# Editing a nanobody against a putative CheA histidine kinase

The target sequence, from a putative CheA signal transduction histidine kinase of Ligilactobacillus equi: MLVNEFLQASQGLDGKRQVVWKNEKEQYQALTRLQSQSQGYQLITSEDGGITLNDLRIKLQALSKDEHLFLPDERPLLGYQIFHPTIICLN

The starting nanobody (VHH): QVQLQESGGGLVQPGGSLRLSCAASGSTFGIWAMGWYRQAPGKQRELVAAIFVNLPNYYADSVKGRFTISRDNAKNTVYLQMNSLKPEDTAVYYCTAQDSRTGVYYWGQGTQVTVSS

Predicted complex (target, then binder):
């Protein structure tokens, strides 16, 4: 998924949602920052706690719209899932 | 199945405190999120606080700094400490739990909190 595609697809969602992903052990983890890589940007976890969807939007708006987004395991970001009112889960 | 039993509701004066408890029983292995909703007469139900496995706690803006959610894993119990209570906090408070695999929500029967002079 391109940066611009994510910004468009997530438009209108509550920006206060915490941004998470589900790891290979079926555990939710907070996504905390972006890291450059050869084909775009990778979403990564750290000990610093999570970011909101608005925080992520601000970071993405500073980036090239035509770059790809990747999950912490290096899979391309394909979309998101909403199943708790305070969470957006990237997958 | 998960069963949730709330306790600790009551009548309190403005500025007072109450502590709600929610004991979970049954098949709790997959529960990743627990929380408290409230519903006042004539209003929509709102999420007040939530506690997660390995994520920061959530608080509604109206209760930040006054309410604290916590968990005792040994007792499978979640608490809501409510301080500096206001008449606007008057509602039925519902405990909830969510399974991470199915997304299924479980609800308690609710406990009444009334803040009145």
């Amino acid at each position: 998924m391109l940066v611009n595609e994510f910004l468009q697809a997530s438009q209108g969602l509550d920006g206060k949602r915490q941004v998470v992903w589900k790891n290979e052990k079926e555990q939710y983890q907070a996504l905390t920052r972006l890291q450059s890589q050869s084909q775009g940007y990778q979403l990564i976890t750290s000990e610093d706690g999570g970011i909101t969807l608005n925080d992520l939007r601000i970071k993405l708006q500073a980036l090239s719209k035509d770059e790809h987004l990747f999950l912490p395991d290096e899979r391309p970001l394909l979309g998101y899932q909403i199943f708790h009112p305070t969470i957006i889960c990237l997958n | 199945q998960v069963q949730l039993q709330e306790s600790g509701g009551g009548l309190v004066q403005p500025g007072g405190s109450l502590r709600l408890s929610c004991a979970a029983s049954g098949s709790t292995f997959g529960i990743w999120a627990m929380g408290w909703y409230r519903q006042a007469p004539g209003k929509q139900r709102e999420l007040v606080a939530a506690i997660f496995v390995n994520l920061p706690n959530y608080y509604a803006d109206s209760v930040k700094g006054r309410f604290t959610i916590s968990r005792d894993n040994a007792k499978n119990t979640v608490y809501l400490q409510m301080n500096s209570l206001k008449p606007e906090d008057t509602a039925v408070y519902y405990c909830t739990a969510q399974d991470s695999r199915t997304g299924v929500y479980y609800w308690g029967q609710g406990t009444q909190v009334t803040v009145s002079s």

Numbering is sequential along each chain, not by an antibody scheme. The site combines target strand residues, including Gln18, Val20, Tyr28, Ala30 and Ile87, with loops, notably Phe83 to Thr86. The binder meets it with all three CDRs, while its framework Asp61 forms a salt bridge with target Lys16.

All structures and binding effects here are computed, not measured. Each round edits the current lead, initially the starting nanobody, and is compared with it.

## Round 1: Tyr58Phe

Tyr58Phe is predicted to be neutral for binding. Either CDR2 ring rests against target Thr86, so the hydroxyl seems dispensable. The lead keeps tyrosine.

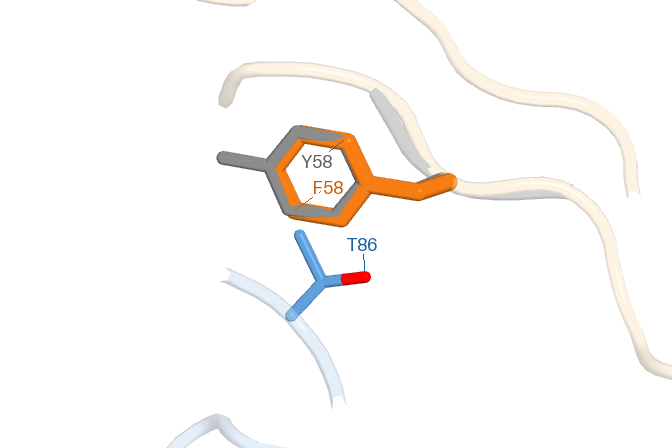
Tyr58Phe beside target Thr86, with the old side chain gray, the new one orange and target residues blue. Throughout, dashed lines are the polar contacts of just the one model drawn; a bond that most other predictions lack is treated as absent in the text.

## Round 2: Trp32Leu/Tyr105Gln

Modelled binding deteriorates after Trp32Leu/Tyr105Gln. In the lead, CDR1's Trp32 lies against target Tyr28, Phe83, His84 and Ile87, and CDR3's Tyr105 hydrogen-bonds to His84. The rejected variant lacks these rings and has no reliable placement, leaving each edit's share unclear.

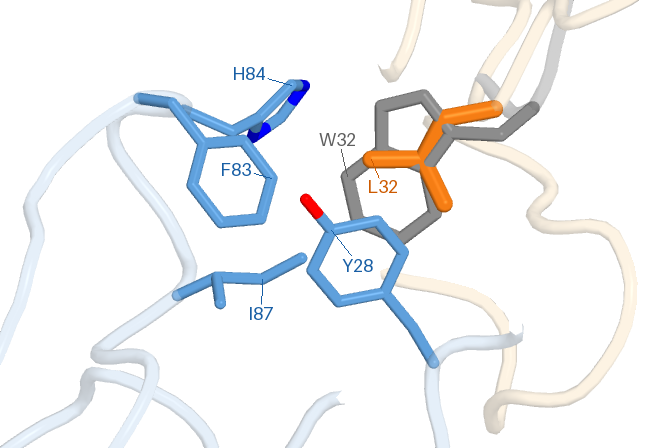
Trp32Leu with target Tyr28, Phe83, His84 and Ile87.

## Round 3: Tyr58Lys

Tyr58Lys makes the binder a weaker predicted partner than the current lead, and is dropped. The model cannot dock it convincingly. Since phenylalanine is tolerated, target Thr86 probably suits a flat ring better than a flexible, charged chain.

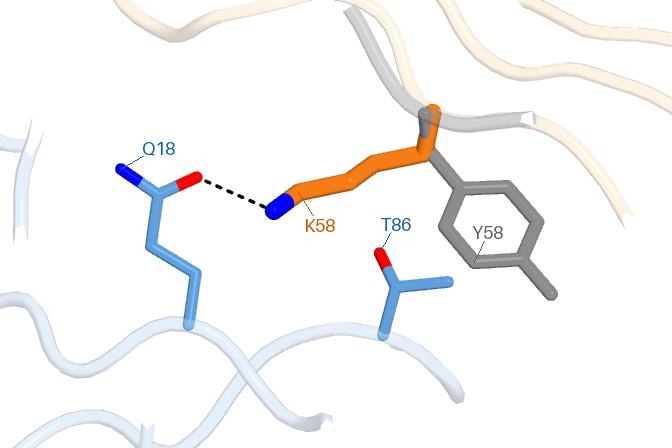
Tyr58Lys with target Gln18 and Thr86.

## Round 4: Gly103Asn

With Gly103Asn, predicted binding improves greatly. The CDR3 glycine only grazes target Phe83, whereas asparagine packs against it and hydrogen-bonds to target Tyr28. Binder Ser100 also gains hydrogen bonds, from its backbone to target Lys22 and to the backbone of target Glu26.

The small amide plausibly fills a gap and settles the loop, outweighing the lost contacts of binder Leu55 with target Gln29 and binder Pro56 with target Gln18. This becomes the current lead.

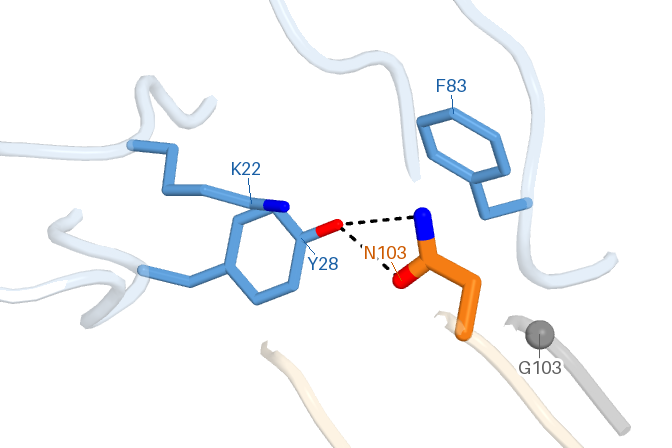
Gly103Asn with target Lys22, Tyr28 and Phe83.

## Round 5: Phe52Arg/Leu55Ile

The computed effect of Phe52Arg/Leu55Ile is strongly unfavorable. In CDR2, Phe52's packing on target His84 and Ile87 gives way to arginine hydrogen bonds with Thr86, while residue 55 moves from target Val20 and Ala30 to Gln18. Polar bonds apparently cannot replace the hydrophobic packing, though the edits are confounded. Neither is kept.

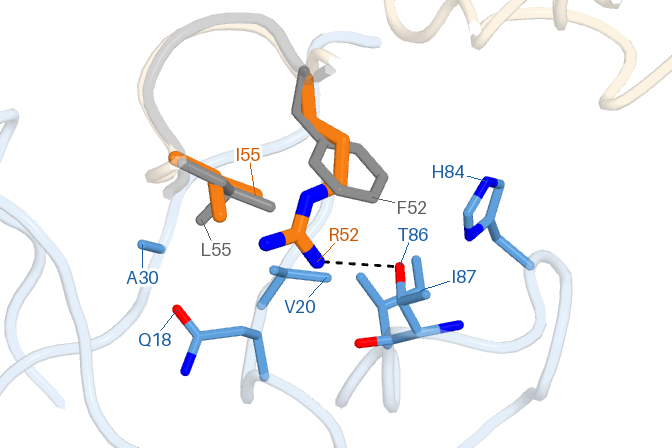
Phe52Arg/Leu55Ile with target Gln18, Val20, Ala30, His84, Thr86 and Ile87.

## Round 6: Ser100Arg

Predicted binding declines after Ser100Arg. Arginine still touches target Tyr28 but loses serine's hydrogen bonds to Lys22 and Glu26, and binder Asn103 loses its bond to Tyr28. This stretch of CDR3 probably needs a small side chain to sit close, so serine stays.

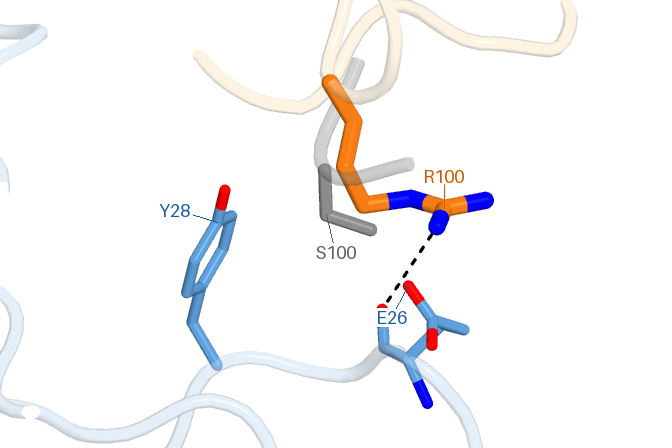
Ser100Arg with target Glu26 and Tyr28.

## Round 7: Leu55Val/Tyr105Phe

Leu55Val/Tyr105Phe is expected to bind better than the current lead. Valine retains target Val20 and Ala30 and adds Gln18, which binder Pro56 also touches again. Phe105 packs on target His84 in place of tyrosine's hydrogen bond. The shorter valine may let CDR2 sit closer, but neither edit is tested alone. Both are carried forward.

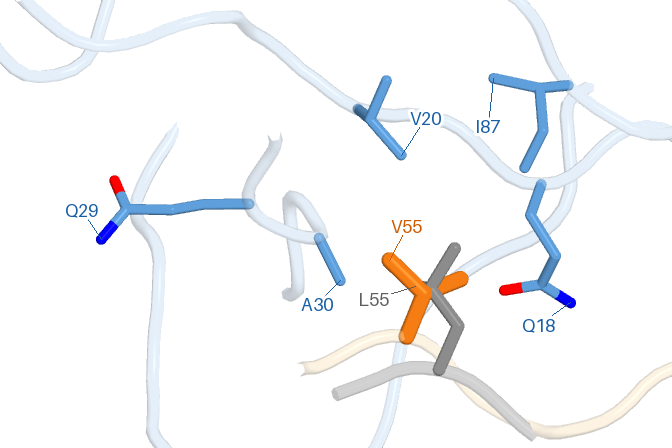
Leu55Val with target Gln18, Val20, Gln29, Ala30 and Ile87.

## Round 8: Phe52Lys

With Phe52Lys, modelled binding worsens sharply and no trustworthy complex emerges. Lysine replaces the ring covering target His84 and Ile87, and burying a charge there is probably costly. Phe52 stays.

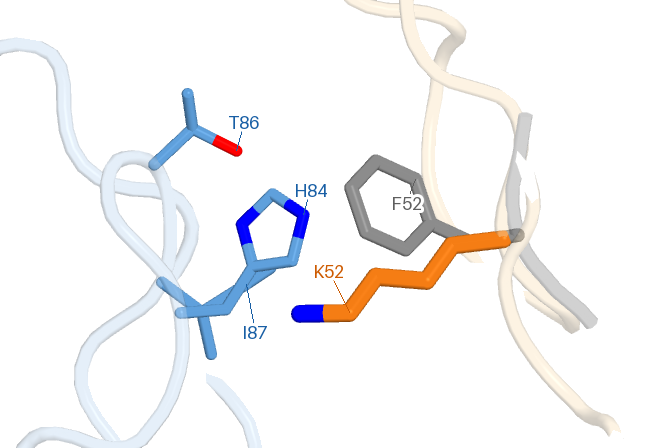
Phe52Lys laid onto the earlier design's pose, with target His84, Thr86 and Ile87.

## Round 9: Val55Ala/Ser100Asp

Val55Ala/Ser100Asp is predicted to be very unfavorable and is discarded. Its placement is uncertain, so explanations are guesses: alanine offers less surface to target Val20 and Ala30, and aspartate puts negative charge where serine approaches target Glu26.

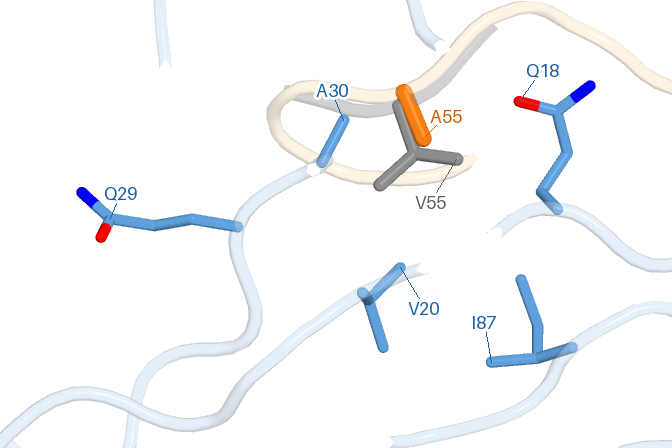
Val55Ala laid onto the earlier design's pose, with target Gln18, Val20, Gln29, Ala30 and Ile87.

## Round 10: Trp32Phe

Computed binding deteriorates markedly after Trp32Phe, which is not kept. The smaller ring holds target Tyr28 but trades Ile87 for Phe83. Binder Ser100 loses its hydrogen bond to target Glu26, and binder Asn103 its bond to Tyr28, suggesting that tryptophan's bulk also helps position CDR3.

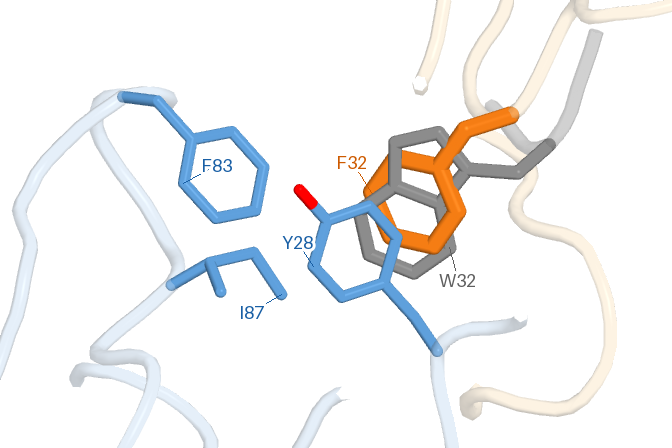
Trp32Phe with target Tyr28, Phe83 and Ile87.

## Round 11: Gln98Ser

Gln98Ser leaves the binder inferior to the current lead in predicted binding. CDR3's glutamine hydrogen-bonds to the backbone of target Phe83, while serine, presumably too short, makes no lasting contact. A new backbone bond between binder Asn54 and target Ala30 does not compensate, and glutamine stays.

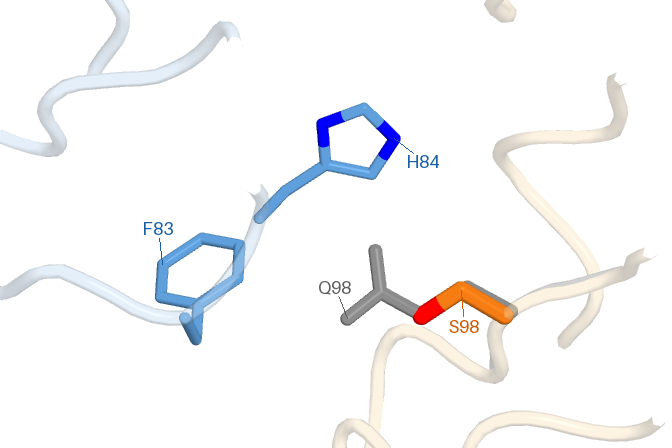
Gln98Ser with target Phe83 and His84.

## Round 12: Asn54Arg/Phe105Leu

With Asn54Arg/Phe105Leu, predicted binding holds. CDR2's Asn54 only brushes target Ala30, whereas arginine forms a salt bridge with Glu47. Leucine, however, gives up Phe105's packing on target His84. The gain and loss may cancel, and the lead is unchanged.

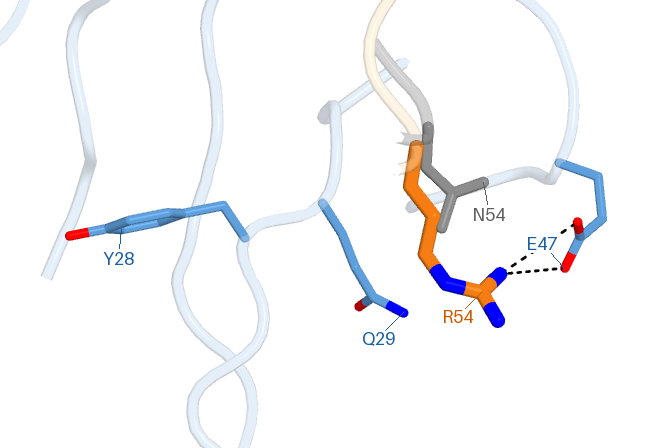
Asn54Arg with target Tyr28, Gln29 and Glu47.

## Round 13: Gln98Trp

The modelled effect of Gln98Trp is heavily unfavorable, so it is rejected. Tryptophan packs on target Phe83 without the hydrogen bond to its backbone, and binder Ser100 loses target Lys22, Glu26 and Tyr28. Together with the serine result, this suggests the position needs a slim, polar side chain of sufficient reach.

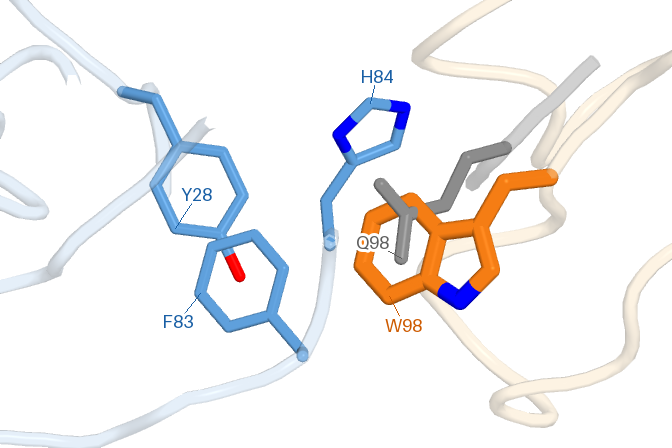
Gln98Trp with target Tyr28, Phe83 and His84.

## Round 14: Trp32Leu

Predicted binding falls steeply after Trp32Leu alone. Like phenylalanine, leucine keeps target Tyr28 and swaps Ile87 for Phe83. Binder Phe52 picks up target Tyr28 and Phe83, but binder Ser100 loses its contacts. The interface seems to rearrange around the missing bulk at CDR3's expense. Trp32 stays.

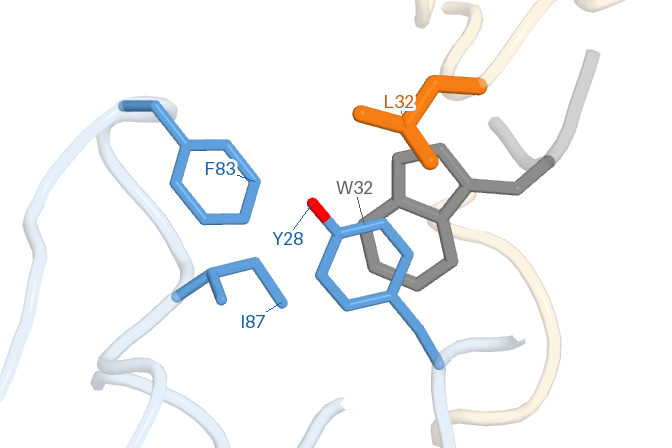
Trp32Leu with target Tyr28, Phe83 and Ile87.

## Round 15: Phe52Arg

Phe52Arg alone is expected to bind far worse than the current lead and is dropped. No dependable docking is found. As with lysine, a positive charge appears a poor substitute for the ring against target His84 and Ile87.

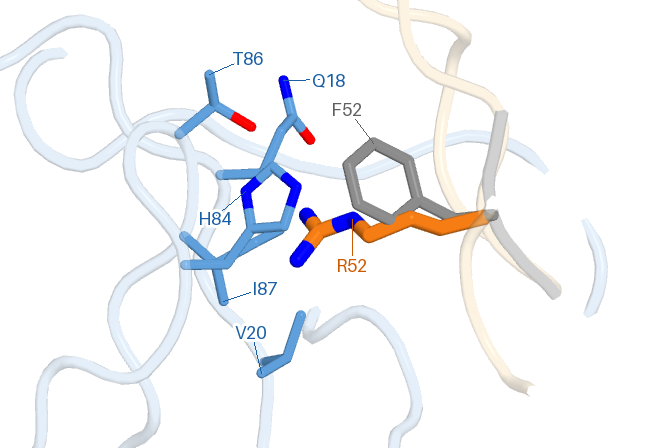
Phe52Arg laid onto the earlier design's pose, with target Gln18, Val20, His84, Thr86 and Ile87.

## Round 16: Trp32Ala/Ala50Thr

With Trp32Ala/Ala50Thr, computed binding worsens greatly. Ala32 reaches target Tyr28 but not Ile87, and binder Ser100's hydrogen bonds disappear. In CDR2, Thr50 packs on target His84, which alanine hardly reaches. Losing tryptophan could account for the result, so threonine's own effect is unknown. Neither edit is kept.

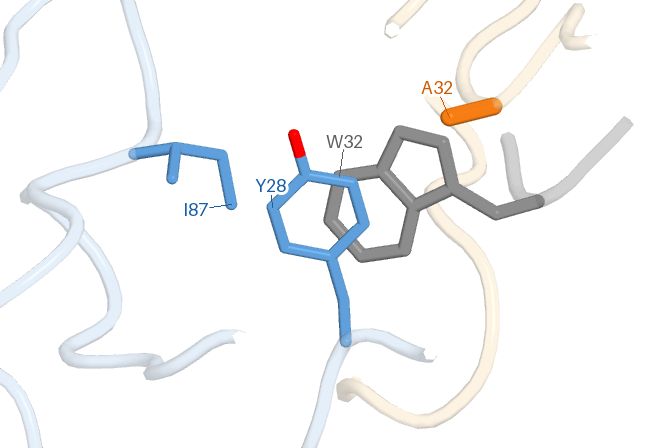
Trp32Ala with target Tyr28 and Ile87.

## Round 17: Val53Leu/Val55Thr

Val53Leu/Val55Thr is predicted to be highly unfavorable and is set aside. The model finds no convincing fit. Leucine enlarges a CDR2 residue that only skims target Tyr28, and threonine brings a hydroxyl to nonpolar target Val20 and Ala30. Either could be responsible.

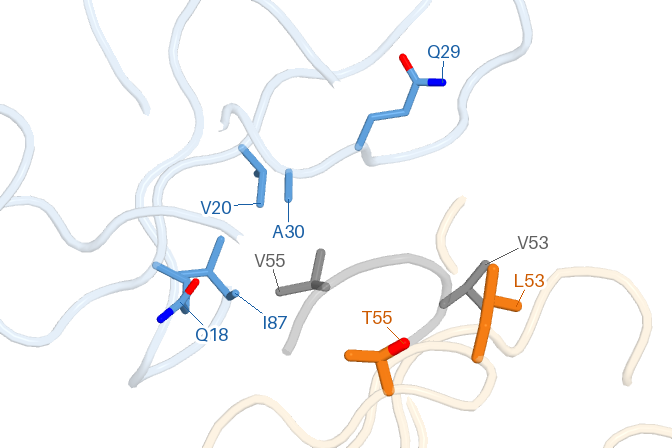
Val53Leu/Val55Thr laid onto the earlier design's pose, with target Gln18, Val20, Gln29, Ala30 and Ile87.

## Round 18: Pro56Arg

Modelled binding improves after Pro56Arg, which becomes the lead. CDR2's proline packs on target Gln18, Gly49 and Gly50, whereas arginine hydrogen-bonds to Gln18 through its backbone. Binder Arg101 also gains contact with target Glu26.

Removing proline may relax the loop, but the contacts do not fully explain the gain: Pro56 also makes a backbone bond to Gln18 in rounds 10, 12 and 13, none of them an improvement.

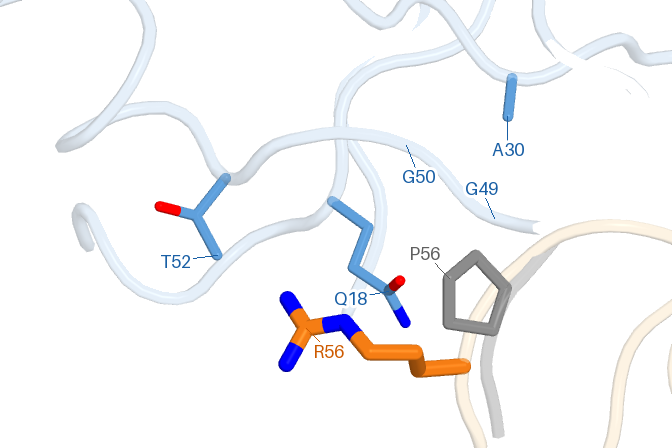
Pro56Arg with target Gln18, Ala30, Gly49, Gly50 and Thr52.

## The resulting design

The best design carries Leu55Val/Pro56Arg/Gly103Asn/Tyr105Phe. It is predicted to bind far better than the start, with a confidently modelled interface.

Its sequence: QVQLQESGGGLVQPGGSLRLSCAASGSTFGIWAMGWYRQAPGKQRELVAAIFVNVRNYYADSVKGRFTISRDNAKNTVYLQMNSLKPEDTAVYYCTAQDSRTNVFYWGQGTQVTVSS

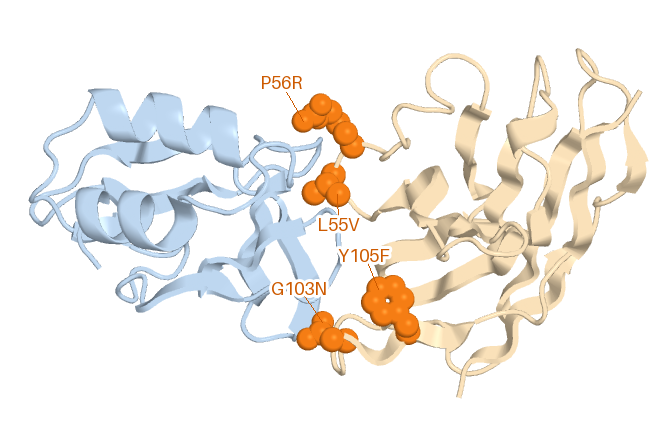
The final complex, with the target pale blue, the binder pale orange and side chains that differ from the start as orange spheres.

## What this target wants

The predictions favor a hydrophobic, aromatic core: binder Trp32 against target Tyr28 and Ile87, and binder Phe52 against His84 and Ile87. Around it, they favor a ring at 58 for target Thr86, with or without a hydroxyl. Valine at 55 near target Ala30 and phenylalanine at 105 on His84 are supported as a pair, and arginine is preferred over proline at 56.

In CDR3, they favor well-sized polar side chains: Gln98 reaching the backbone of target Phe83, a small Ser100 beside target Lys22 and Glu26, and Asn103 linking target Tyr28 and Phe83.

They argue against shrinking Trp32, placing positive charge at 52 or 58, shortening Gln98, or adding bulk at 98 or 100. New contacts elsewhere tend not to repay a disturbed aromatic core or the loss of CDR3's hydrogen-bond network.